# Nanobody mutations against a Chryseobacterium antirepressor domain protein

This site mixes exposed aromatic and aliphatic side chains with lysines and arginine, so a binder has to cover greasy surface while accommodating positive charge. The target was the antirepressor protein C-terminal domain-containing protein from Chryseobacterium, and the binder was a nanobody. All structures and binding outcomes were computed rather than measured.

Target: MDNKKQKNFFLVNEEDCINYVYTIKQAAEKIDPRNLDDMTLYHFMRVKGMIYKNGFPHKELMKEGYLISKKNNPGDYTTLITPKGLRYVKDIWCKSPDNWLEG

Starting nanobody: QVQLVESGGGLAKPGGSLRLSCVATGTEVDFPIAGWYRQAPGKDRELVAEIVHTIFIKYADSVKGRFTISRDDAKNAVYLQMSDLKSEDTAVYYCNIDEMNGDGDDPEVYNYWGQGTRVTVSS

Computed backbone of the complex, before any changes:
Amino acid sequence: MDNKKQKNFFLVNEEDCINYVYTIKQAAEKIDPRNLDDMTLYHFMRVKGMIYKNGFPHKELMKEGYLISKKNNPGDYTTLITPKGLRYVKDIWCKSPDNWLEG
Amino acid sequence: QVQLVESGGGLAKPGGSLRLSCVATGTEVDFPIAGWYRQAPGKDRELVAEIVHTIFIKYADSVKGRFTISRDDAKNAVYLQMSDLKSEDTAVYYCNIDEMNGDGDDPEVYNYWGQGTRVTVSS
């Protein structure tokens, strides 16, 4: 499990629970390491409307706990994927046709 | 423009409690990320607590179990409940909020700092 350095997030209403979150690279490795890297998964998520043009995760996916925006510093954000989000993205990836890039 | 008004700081004894408040001025502020930072004299500003929507919370190790961050979206407010205060908690505490503004696929994200509220913990 490559996400241990991301353990510093907790779900609201869970006492001191360490949640595992994934970078997009880690998620790509978990979903389909032969066909996905970080750039391909990011683009897939953009095409599927999971991430805004500015790279910020879509507000509904954040509110439902699929994606999170990690603030590295004010003005400097990284989109991360929760365990719930990994299952969601993987399901959509596995059901998508090979020509998904066509939008 | 969004402006942040912090309050609730002051003098406390060790073991005491304070509640910090941060209110964003604006009618329909969508702020996905909010948090509290602190800066003690001679030290760098450090994250104390951060909340992402109503779902994820992060605390600095030094305050975990003693401080609680919360938010009230109806009031555009973020709170820091500080309990079991220690002398090392003495600092100026700053609210920091990220506003998401705009419709469609390309919203803008703006970051705002409050002016700071001083917390002093001494016997």

Numbering is sequential along each chain, without an antibody scheme. Initially, the binder's CDR2 lay against target M62, K63 and I68, while CDR3 covered target Y52, F56 and Y77 and formed salt bridges with target R46 and K71. Each variant was built on the baseline, the best design up to that point.

## F56I

Computationally, the binder carrying F56I bound more favorably than the starting design. In CDR2, binder F56 had rested on target L11, G65, I68 and T82, whereas isoleucine only grazed K7 and F10. Binder I57 lost its backbone hydrogen bond to target F10 but reached I68. The contacts did not clearly explain the gain. F56I was kept.

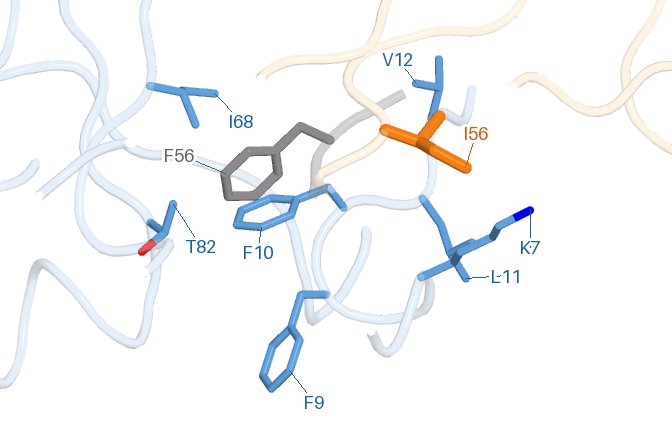
F56I near target F10, L11 and I68, with the old side chain gray, the new one orange and target residues blue. Dashes in these pictures mark polar contacts in a single prediction; some don't hold up in repeat predictions, and the text doesn't count them.

## V52I/I56E

Introducing V52I/I56E sharply lowered predicted affinity and left no reliable binding geometry. Binder V52 had touched target I68, while I56 made only glancing contact. Crowding at 52 or the charge at 56 may have been responsible, but neither was tested alone.

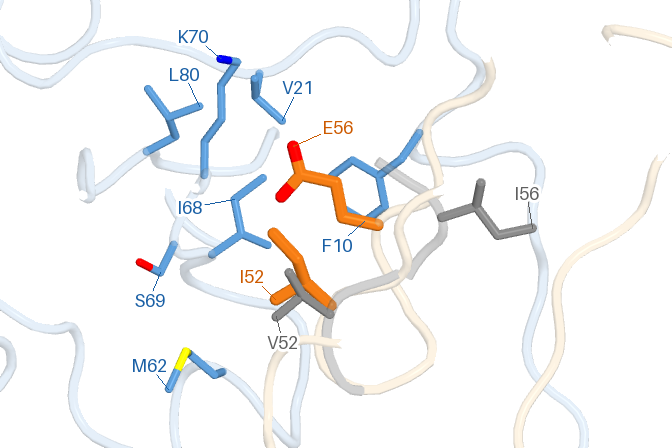
V52I/I56E laid onto the baseline pose, near target F10, M62 and I68.

## V109I

The V109I variant was predicted to perform better than the baseline and replaced it. This CDR3 position lay against target F56 and Y77 before and after, so the extra carbon probably filled the space beside those rings more completely.

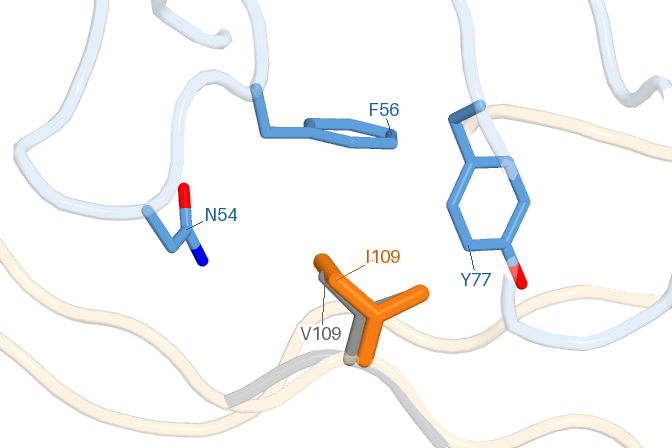
V109I beside target N54, F56 and Y77.

## Y59Q/P107T

For Y59Q/P107T, the predicted advantage went heavily to the baseline, and the variant could not be placed reliably. Binder Y59 had no consistent target contact, whereas P107 in CDR3 had rested on target Y52 and hydrogen-bonded through its backbone to N54. Losing proline was a plausible cause, though the pair did not isolate it.

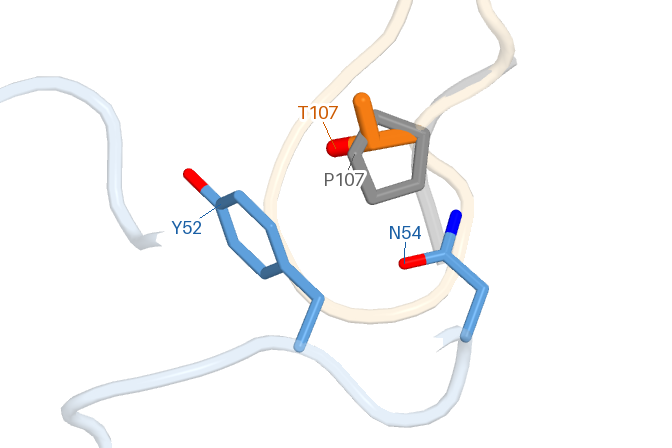
P107T beside target Y52 and N54.

## D105L

Computationally, the binder carrying D105L bound far less favorably than the baseline, with no dependable pose. In CDR3, D105 had formed a salt bridge with target R46 and a backbone hydrogen bond with K53. Leucine cannot pair with arginine, which likely cost the loop an anchor.

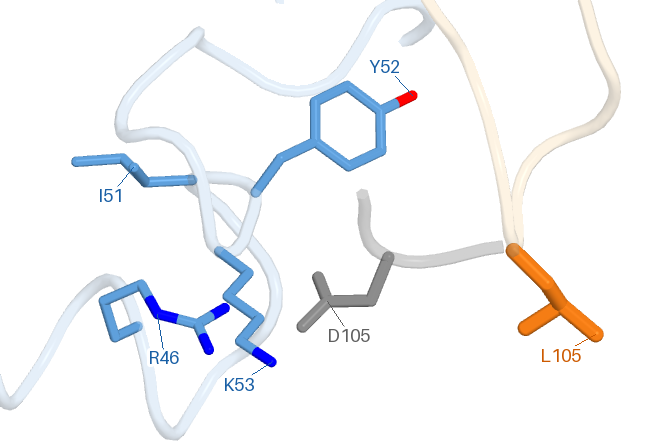
D105L laid onto the baseline pose, near target R46, Y52 and K53.

## H53Y

Introducing H53Y raised predicted affinity, and the mutation was carried forward. This CDR2 histidine had contacted target M62 and K63. Tyrosine kept those contacts and added K59, suggesting that the larger ring covered more of the methionine and the lysines' hydrocarbon stems.

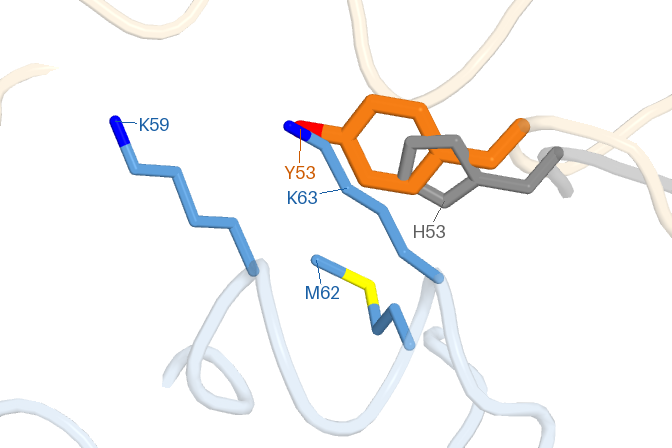
H53Y beside target K59, M62 and K63.

## P107S

The P107S variant performed worse than the baseline in the predictions. Serine kept the backbone hydrogen bond to target N54 and bonded to it through its side chain too, but left Y52. Binder D105 lost its contact with target Y52 and backbone bond to K53, and binder D106 also left K53. The added polar contact apparently could not compensate.

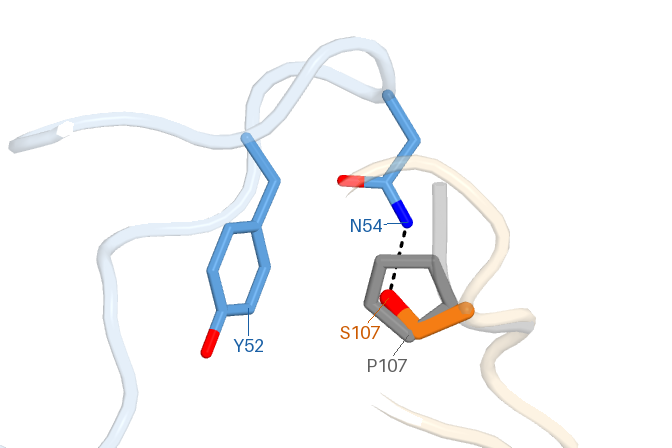
P107S beside target Y52 and N54.

## P107A

Between P107A and the baseline, predicted binding favored the baseline. Alanine preserved proline's contacts with target Y52 and N54, yet binder D105 and D106 suffered the same losses as with serine. Proline's rigid ring therefore probably helped position its neighbors.

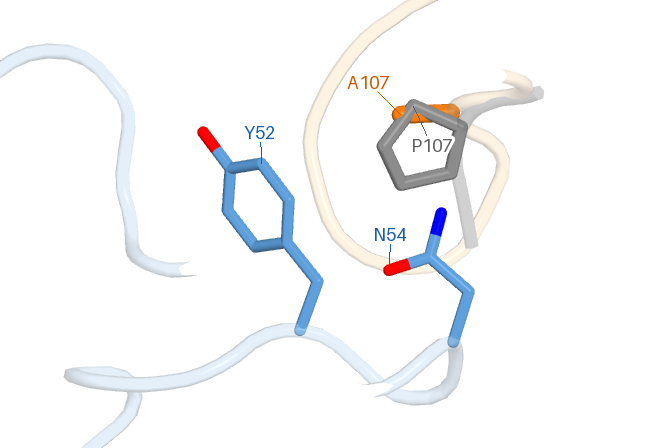
P107A beside target Y52 and N54.

## G104N

Computationally, the binder carrying G104N bound comparably to the baseline, which was retained. Both residues at this CDR3 position only brushed target Y52. Binder D105 lost some contact with target Y52 and K53, without evident cost.

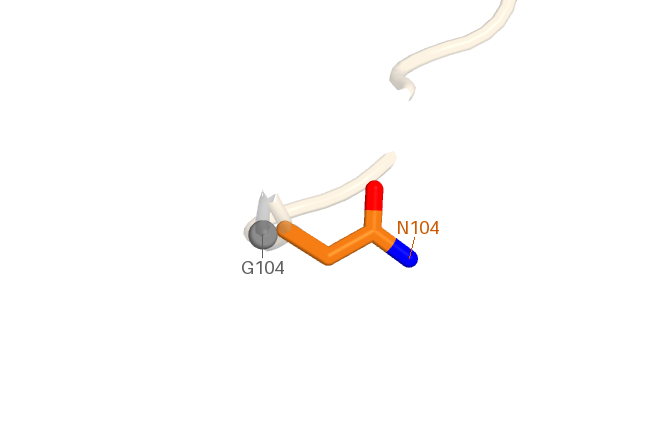
G104N, with no target residue close enough to be drawn.

## Y53V

Introducing Y53V lowered predicted affinity. Valine still touched target M62 and K63 but no longer reached K59, consistent with tyrosine's length mattering here.

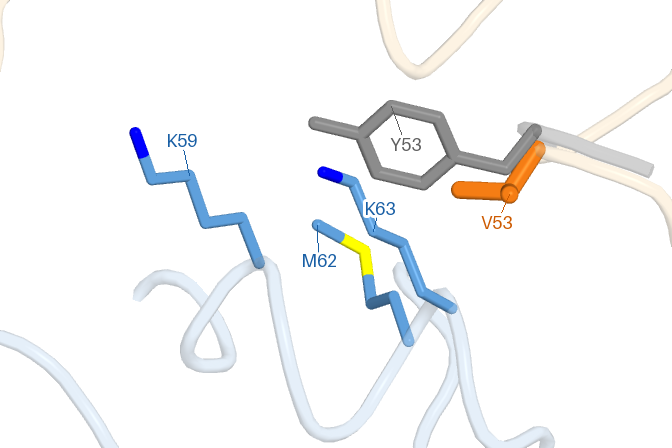
Y53V beside target K59, M62 and K63.

## I109F

The I109F variant was predicted to perform far worse than the baseline. Phenylalanine still met target F56 and Y77, but binder P32 in CDR1 lost contact with target M62. The ring may have been too bulky, although the contacts hardly explained so large a drop.

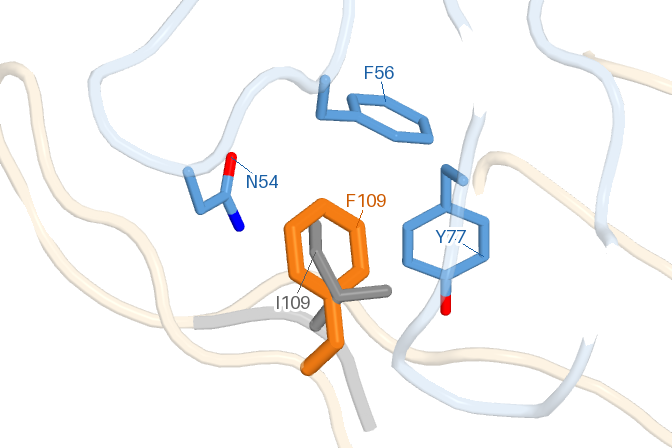
I109F beside target N54, F56 and Y77.

## Y53T

Against Y53T, the baseline held the advantage in computed binding. Threonine retained target M62 and K63 and added a hydrogen bond to the M62 backbone. Like valine, it missed K59, and the new bond seemingly did not replace the ring's coverage.

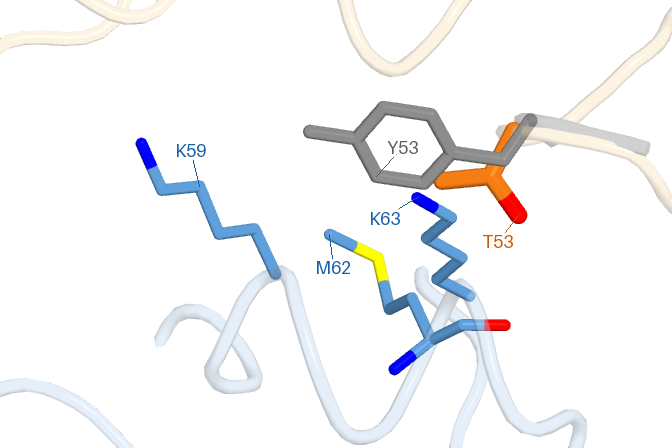
Y53T beside target K59, M62 and K63.

## P107W

Computationally, the binder carrying P107W bound much less favorably than the baseline. Tryptophan touched target Y52 and F56, and binder D106 traded packing against target K53 for a salt bridge. However, the backbone hydrogen bonds from binder 107 to target N54 and binder D105 to target K53 disappeared, again suggesting that loop shape mattered most.

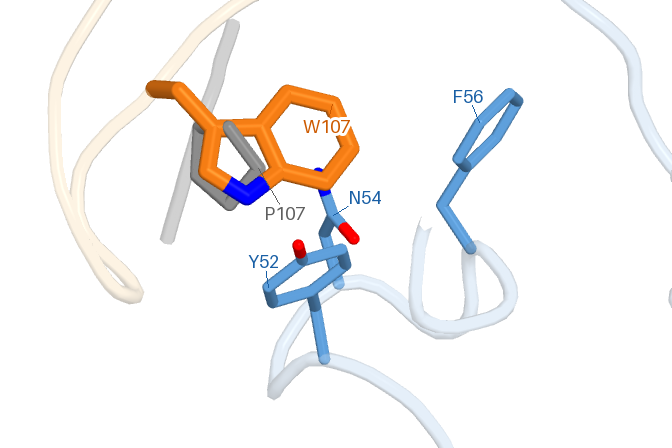
P107W beside target Y52, N54 and F56.

## I57T

Introducing I57T reduced predicted affinity. This CDR2 isoleucine had nestled against target F10 and I68, whereas the smaller, more polar threonine only skimmed F9 and F10. The binder shifted, its I55 gaining target K63 while its P32 and D105 lost contacts. Hydrophobic packing at 57 may have steadied the whole pose.

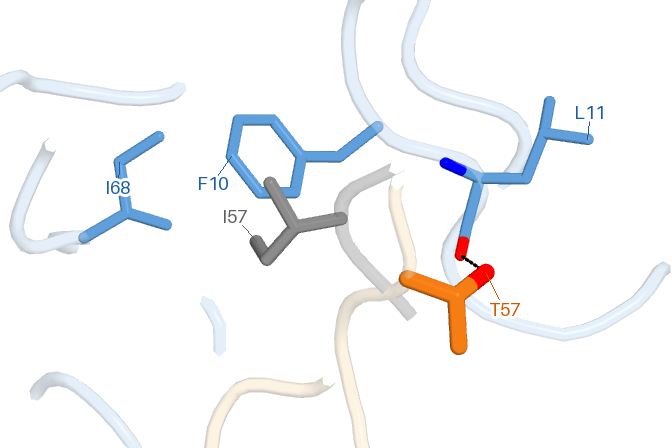
I57T near target F10, L11 and I68.

## I56L

The I56L variant was predicted to perform on par with the baseline and was not adopted. Both isomers only grazed target L11, which probably made their branching unimportant.

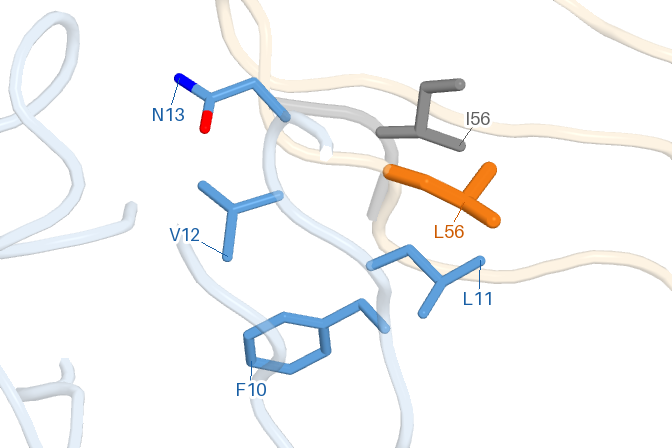
I56L near target F10, L11 and V12.

## D98I

For D98I, modelled binding strongly favored the baseline, and no credible pose emerged. In CDR3, D98 had formed a salt bridge with target K71 and a hydrogen bond with Y77, packing against both. Isoleucine could supply neither polar interaction, the likely reason for the loss.

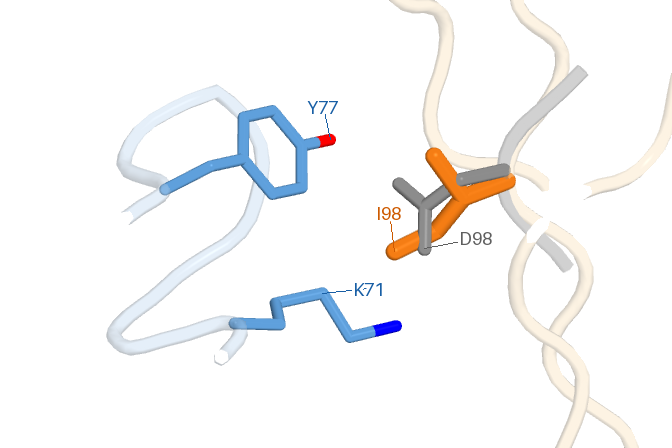
D98I laid onto the baseline pose, beside target K71 and Y77.

## V52N/K58E

Computationally, the binder carrying V52N/K58E bound more favorably than the baseline, and both CDR2 mutations were kept. By then, binder V52 only brushed target M62 and S69. Asparagine settled against M62 and I68 and hydrogen-bonded to the S69 backbone. Binder K58 had lacked a steady partner, whereas glutamate formed a salt bridge with target K70. Binder D105 lost contact with target Y52. Either mutation, or both, could have supplied the gain.

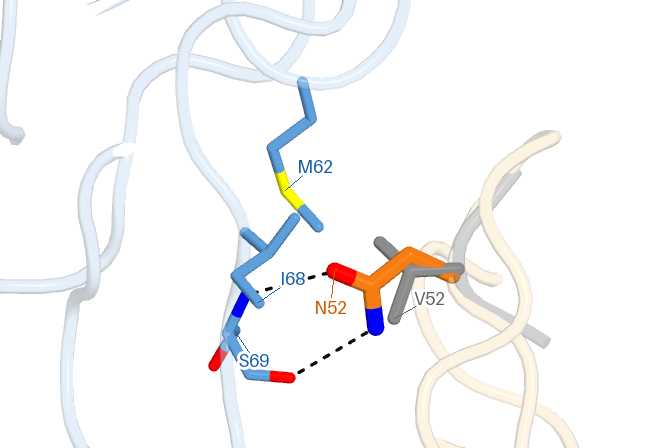
V52N beside target M62, I68 and S69.

## F56I/V109I/H53Y/V52N/K58E

The best design combined these mutations. It was predicted to bind far better than the start, with a confidently modelled interface.

Final nanobody: QVQLVESGGGLAKPGGSLRLSCVATGTEVDFPIAGWYRQAPGKDRELVAEINYTIIIEYADSVKGRFTISRDDAKNAVYLQMSDLKSEDTAVYYCNIDEMNGDGDDPEIYNYWGQGTRVTVSS

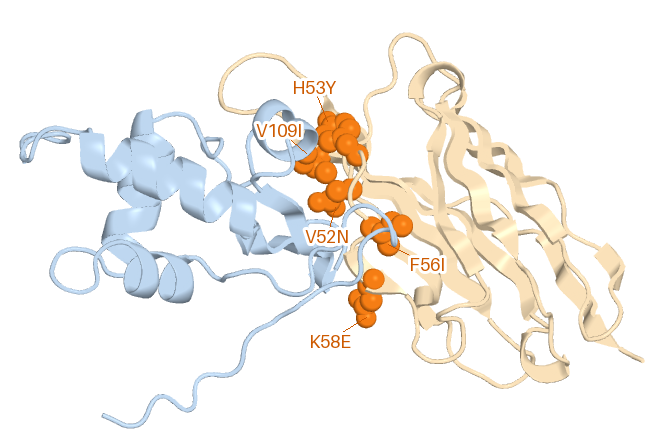
The final complex, with the target pale blue, the binder pale orange and side chains that differ from the start as orange spheres.

In the binder's CDR3, the predictions favored aspartates at 98 and 105, facing target K71 and R46 respectively. They also favored proline at 107, apparently to shape the loop, and a medium aliphatic side chain, isoleucine, at 109 against target F56 and Y77.

In CDR2, they favored tyrosine at 53 across target K59, M62 and K63, and hydrophobic isoleucine at 57 against target F10 and I68. Binder N52 and E58 were supported only as a pair, offering polar partners to target S69 and K70. Binder position 56 did better with isoleucine than phenylalanine and tolerated leucine.

The predictions argued against hydrophobic replacements for the anchoring aspartates, substitution of P107, an aromatic ring at 109, short side chains at 53 and threonine at 57.